Client: The target is lysozyme from Prosthecobacter sp., with this sequence: MPRQVNNATLELVRSFEGLYLEAYRDEAGVWTIGYGHTGFDIAGGAVKPGRKLADENEALAILRVDLDNVAKDVEKLLLIRPKAELNDNQFGALVSFAFNVGIGNLEKSALLRRLNGRDYLGTIPEFAKWNRCNGKVLRGLTRRRNAEAALFCSFPPPVISAS

The starting minibinder is: MRIFRFLGKKLSINEGLGPDFSAMEEFEFLEQVFEEADDDDDDDDEINEDFYELLILIVKEQQENGISFPEAIRFLLSQ

Structure prediction before any mutation:
Amino acid sequence: MPRQVNNATLELVRSFEGLYLEAYRDEAGVWTIGYGHTGFDIAGGAVKPGRKLADENEALAILRVDLDNVAKDVEKLLLIRPKAELNDNQFGALVSFAFNVGIGNLEKSALLRRLNGRDYLGTIPEFAKWNRCNGKVLRGLTRRRNAEAALFCSFPPPVISAS
Amino acid sequence: MRIFRFLGKKLSINEGLGPDFSAMEEFEFLEQVFEEADDDDDDDDEINEDFYELLILIVKEQQENGISFPEAIRFLLSQ
Repeated sequence: MPRQVNNATLELVRSFEGLYLEAYRDEAGVWTIGYGHTGFDIAGGAVKPGRKLADENEALAILRVDLDNVAKDVEKLLLIRPKAELNDNQFGALVSFAFNVGIGNLEKSALLRRLNGRDYLGTIPEFAKWNRCNGKVLRGLTRRRNAEAALFCSFPPPVISAS
Repeated sequence: MRIFRFLGKKLSINEGLGPDFSAMEEFEFLEQVFEEADDDDDDDDEINEDFYELLILIVKEQQENGISFPEAIRFLLSQ
């Protein structure tokens, strides 16, 4: 089964994305709705002027699908084996990062290169480098990267298996 | 690197972090600890470097002692 993001990841992304129940055009001219949802999906169709969501629950359902789709792309880039060596908070931090900065930026990043080389400590400060929009440092991006790095560093409790 | 400012501070909100805190609550707890230690701040770049140094120390404490994120912060502040 494809690896899915945990609730900690969903909470993090939701906290940094504004909730919009009506489609709006962002600064780049891209039609956006819900929690940062753009483009086309099977569940919601294309984002068009006048599109509305019923409530926050619909926006969260769309966000879950968007994050799981990004997670599939992130999984393709990860070389670490066994896959469980990367815990769910670390995986979620990468998915949140790729959702915000783009899978192509993750792919070419020193962040991913260090992680795939099992340089976990060296991966942590690489988040900080991704805080610019149009060449300008944005405080909101700095804080978002810091939250993603903190998630990456927060170890979940061990899971006790019945077998 | 201003790590000793964190080590000398007492954490005033420690009882507010229970075992069921969300990832954002853990992050906000760290932010508050960092702000309480930041009494010489004139440079945002310098603050961000200290934040990432603290994260690395927290990871090491979690690995060495098998403790949670907020427990690692509490341990470091008690040193």

Consultant: Every structure and binding outcome here is a computer prediction, not a measurement.

Client: The binder's Y52, in helix 3, rests against the target's I124, P125, A128, N146 and A149, and hydrogen-bonds to N146 and the R145 backbone. Does Y52W make this binder stickier?

Consultant: No, it is predicted to be far less sticky, and no reliable bound arrangement emerges. Tryptophan is bulkier and lacks tyrosine's hydroxyl, so it probably fits this spot poorly. Y52 stays.

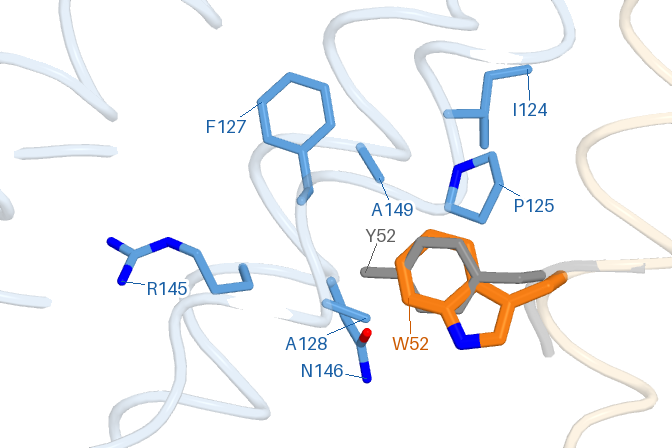
Y52W near the target's I124, P125, R145 and N146, with the old side chain gray, the new one orange and target residues blue. Throughout, dashed lines are the polar contacts of just the one model drawn; some don't hold up in repeat predictions, and the text doesn't count them.

Client: The binder's F51 touches the target's N146, while F69, in helix 4, touches C153 and S154. How would you describe the impact of F51Y+F69Y?

Consultant: Negative, most likely, so both are dropped. Y51 adds a hydrogen bond to the N146 backbone, and Y69 keeps the same neighbours. The binder's S22 and M24 pick up the target's E11, while A23 loses A8. These contacts don't explain the decline, and neither change can be blamed alone.

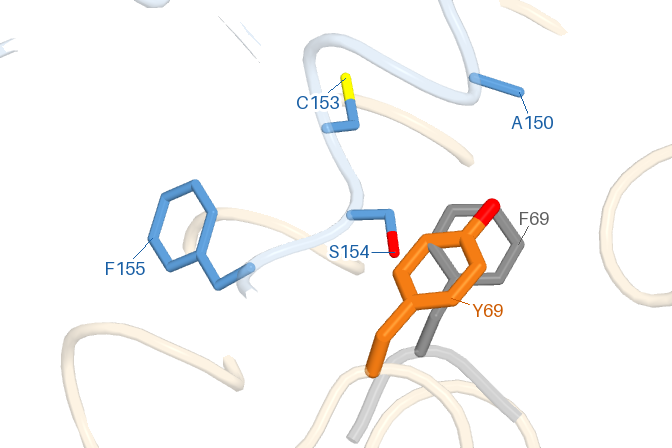
F69Y beside the target's C153 and S154.

Client: Back to the binder's Y52, lying between the target's I124 and N146. Does Y52Q give better affinity than the parent sequence has?

Consultant: No, poorer predicted affinity. Q52 still hydrogen-bonds to N146, but otherwise touches only P125, and the binder's E28 loses its salt bridge to the target's R143. This parent probably misses the ring's broad coverage, so it keeps Y52.

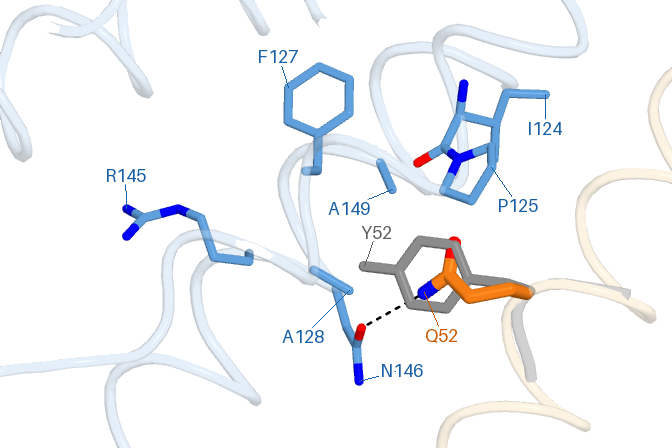
Y52Q among the target's I124, P125, A128 and N146.

Client: Further along helix 3, V59 contacts the target's L121 and C153. How would you classify the effect of V59Y on binding?

Consultant: Increased, in the prediction. Y59 keeps both partners, reaches Y120, I124 and F155, and hydrogen-bonds to Q90. The ring seems to fill a hydrophobic patch that valine leaves open, with its hydroxyl finding a polar partner. That apparently outweighs the binder's A23, M24 and E28 losing contact with the target's A8, S15 and R143, respectively. This candidate becomes the parent sequence.

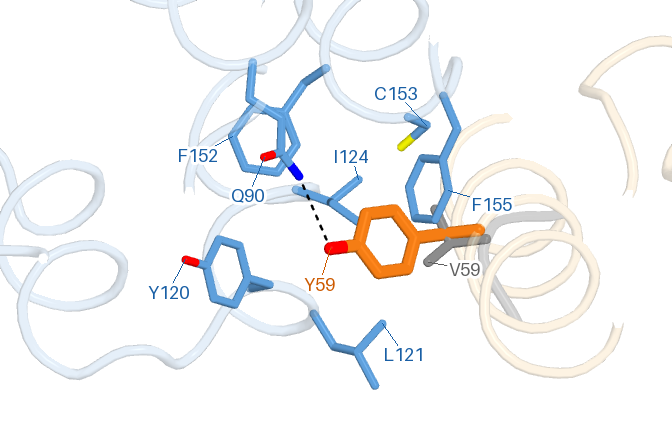
V59Y among the target's Q90, Y120, L121, I124, C153 and F155.

Client: In helix 2, M24 lies against the target's L12 and F16, and the binder's F69 still meets C153 and S154. What happens if we go with M24L+F69M?

Consultant: Nothing really; predicted binding is roughly unchanged. L24 only grazes E11 and S15, while M69 keeps the contacts phenylalanine makes. Both sites appear to tolerate another hydrophobic residue, but neither change is kept.

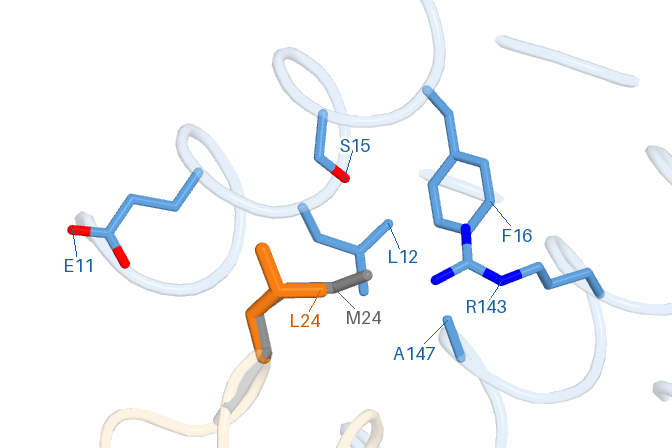
M24L near the target's E11, L12, S15 and F16.

Client: The binder's L55 sits against the target's I124, A149, A150 and C153, and its neighbour I56 touches I124. Does L55I+I56P make it stickier?

Consultant: No, far less sticky by prediction, with no dependable pose for the complex. Proline within helix 3 removes a backbone hydrogen bond and could distort the helix, while isoleucine's earlier branching may not fit where leucine does. Either could be responsible, and both are discarded.

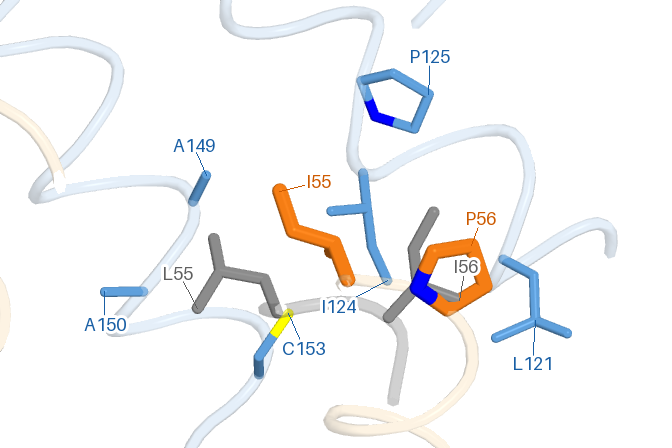
L55I+I56P laid onto the parent's pose, near the target's I124, A149, A150 and C153.

Client: A23, early in helix 2, just brushes the target's A8 and L151. What is the impact of A23P?

Consultant: Negligible, most likely. P23 settles more firmly against both residues, without a predicted gain. Proline is generally easier to accommodate near the start of a helix, which may be why it does no harm. The parent is unchanged.

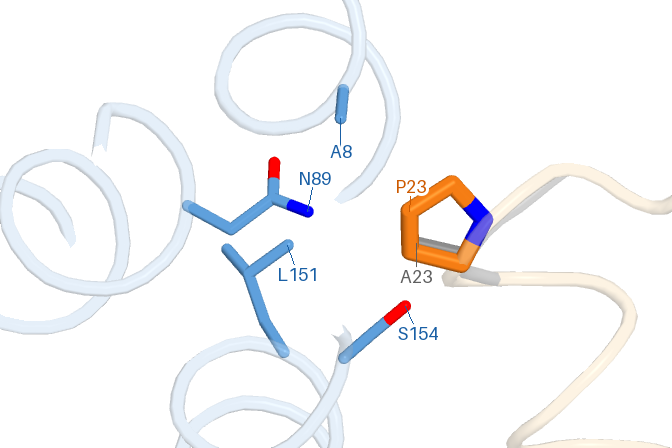
A23P beside the target's A8 and L151.

Client: Besides A23, with its light touch on the target's A8 and L151, there is the binder's D44 in helix 3, which has no stable partner. Does A23P+D44E give better affinity than the parent has?

Consultant: Yes, better predicted affinity. P23 contacts A8, L151 and S154, and E44 forms a salt bridge with the target's R139. Since A23P alone makes little difference, the likely contributor is glutamate's extra reach toward the arginine, though the two changes may cooperate. Both enter the parent sequence.

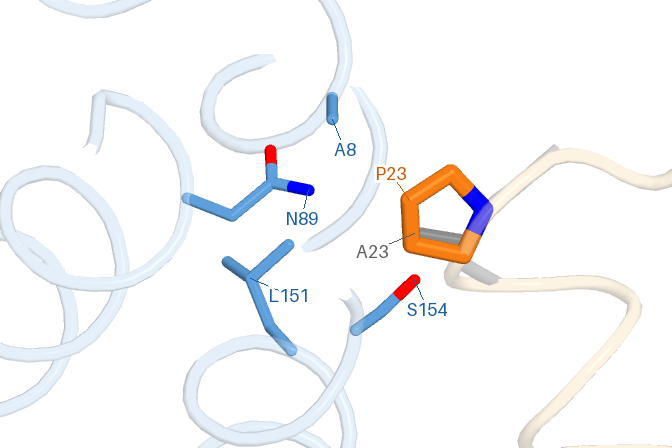
A23P with the target's A8, L151 and S154.

Client: The binder's D20 is in a loop with no lasting target contact, and M24 rests on the target's L12 and F16. How would you classify D20N+M24L?

Consultant: Binding is predicted to be unchanged. N20 also finds no partner, and L24 contacts the target's E11 instead of L12 and F16. Methionine's particular contacts seem dispensable, but nothing is gained, so the parent stands.

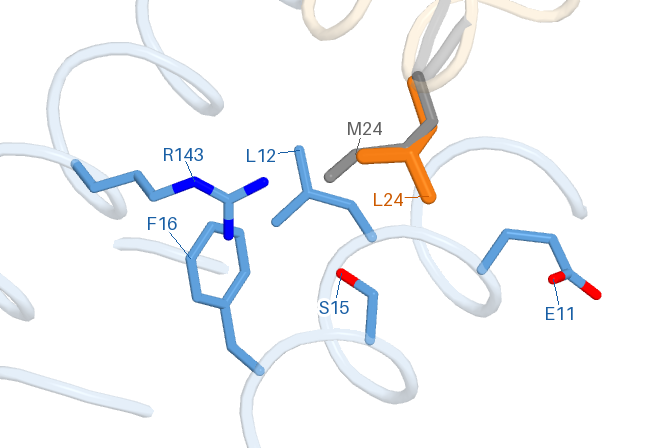
M24L beside the target's E11, L12 and F16.

Client: In this parent, Y52 still spans the target's I124, P125, A128 and A149, and bonds to N146 and the R145 backbone. What happens with Y52Q now?

Consultant: Nothing much; modelled binding stays about level. Q52 again keeps only the P125 contact and the N146 hydrogen bond, so its own contacts don't explain the different outcome. Perhaps the binder's Y59 and E44 now supply enough grip to cover the loss. Y52 is retained.

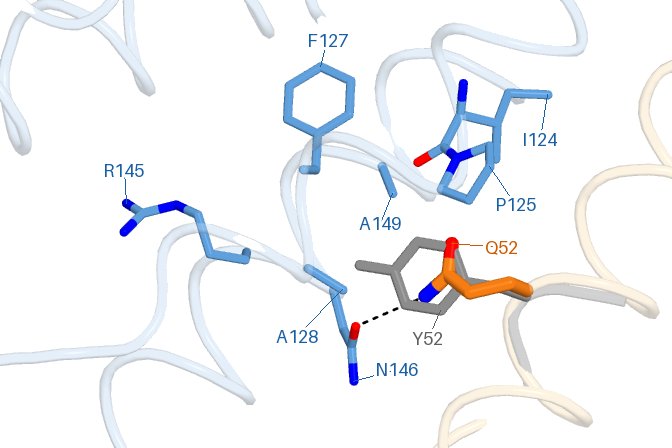
Y52Q near the target's P125, R145 and N146.

Client: The binder's I56 contacts only the target's I124. Does I56A make it stickier?

Consultant: No, about equally sticky in the prediction. A56 merely skims L121 and I124, suggesting that bulk here adds little. The earlier L55I+I56P result therefore probably isn't about losing this side chain. We keep I56.

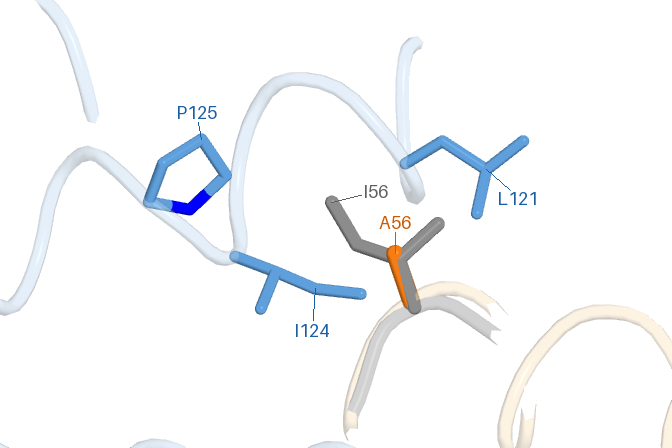
I56A near the target's L121 and I124.

Client: E31, in helix 2, salt-bridges to the target's R143. The binder's Y59 bonds to Q90 and nestles among Y120, L121, I124, F152, C153 and F155. What is the impact of E31G+Y59W?

Consultant: Strongly negative, most likely. G31 loses R143, although the binder's E35 takes up a salt bridge with it. W59 keeps the hydrophobic neighbours but not the Q90 hydrogen bond. The binder's M24 also loses F16, and F27 loses R143 and N146. Glycine may loosen helix 2, or tryptophan may shift the fit; this pair can't tell us which. Neither is adopted.

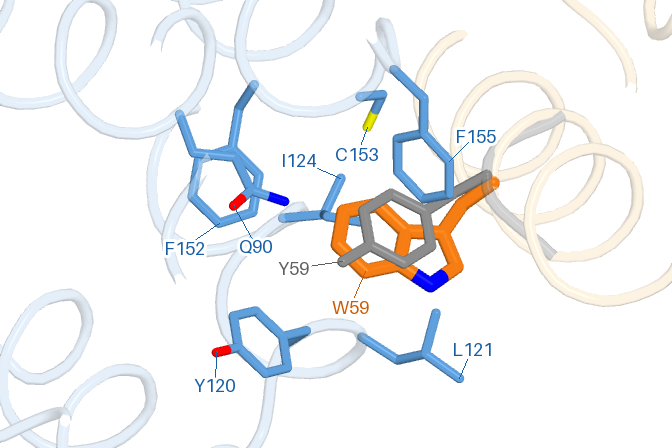
Y59W among the target's Q90, Y120, L121, F152 and F155.

Client: N48, in helix 3, hydrogen-bonds to the target's N146. Does N48E give better affinity than the parent has?

Consultant: No, about equal predicted affinity. E48 preserves that bond, while the binder's Y52 loses its bond to the R145 backbone. Either polar side chain seems able to serve N146, and N48 remains.

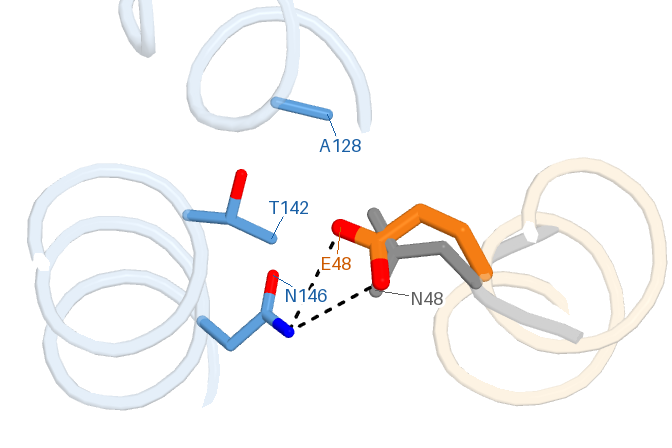
N48E near the target's T142 and N146.

Client: With the binder's M24 on the target's L12 and F16, and F69 on C153 and S154, how would you classify M24I+F69Y?

Consultant: Predicted binding is decreased, so the parent stays. I24 only faintly contacts S15, F16 and A147. Y69 keeps its neighbours, but the binder's E26 loses its hydrogen bond to S154. F69Y now appears in two weaker candidates, hinting that its hydroxyl is unwelcome, but always alongside another change.

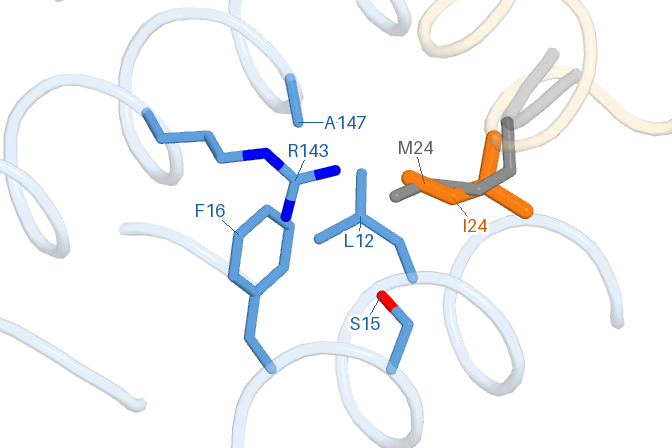
M24I near the target's L12, S15, F16 and A147.

Client: F27, in helix 2, lies across the target's R143, N146, A147 and A150. What happens if we go with F27Q?

Consultant: Predicted binding gets much weaker. Q27 makes only glancing contact with L12, A147 and L151. The binder's P23, M24 and Y59 lose L151, F16 and F152, respectively, and a new salt bridge from its D38 to R139 doesn't compensate. The flat, nonpolar ring probably seats helix 2 against the target's alanines in a way glutamine cannot. F27 stays.

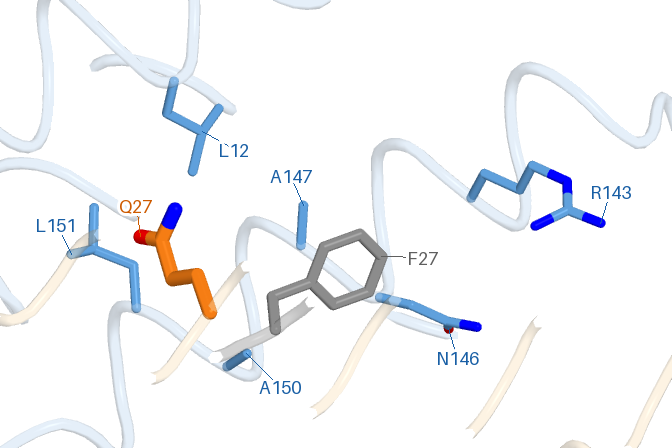
F27Q near the target's R143, N146, A147 and A150.

Client: Which design comes out best overall?

Consultant: The one carrying A23P+D44E+V59Y, predicted with a confident interface to bind far better than the start: MRIFRFLGKKLSINEGLGPDFSPMEEFEFLEQVFEEADDDDDDEDEINEDFYELLILIYKEQQENGISFPEAIRFLLSQ

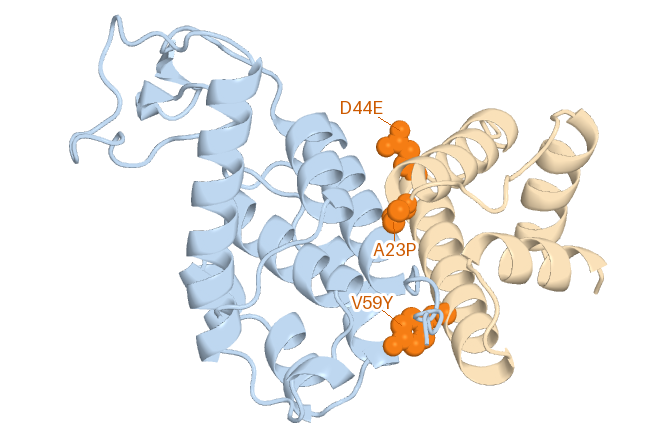
The final complex, with the target pale blue, the binder pale orange and side chains that differ from the start as orange spheres.

Client: What does this target want from a binder?

Consultant: The predictions favor hydrophobic coverage of its helical face, supported by polar contacts. On the binder, that means phenylalanine at 27 over the target's A147 and A150, and tyrosine at 59 filling the patch around L121 and F155 while bonding to Q90. Tyrosine is the safest choice at 52, although glutamine is tolerated in the improved parent. Leucine at 55 is worth keeping, though it is never changed alone.

Around that core, the favored design has glutamates at 31 and 44 facing the target's R143 and R139, and a hydrogen-bonding side chain at 48 for N146. Binder positions 23 and 56 accept some variation, as do 24 and 69 with leucine and methionine, respectively.

The predictions argue against W52 and Q27 in the binder, and against the pairs L55I+I56P, E31G+Y59W, F51Y+F69Y and M24I+F69Y, where the blame can't be divided.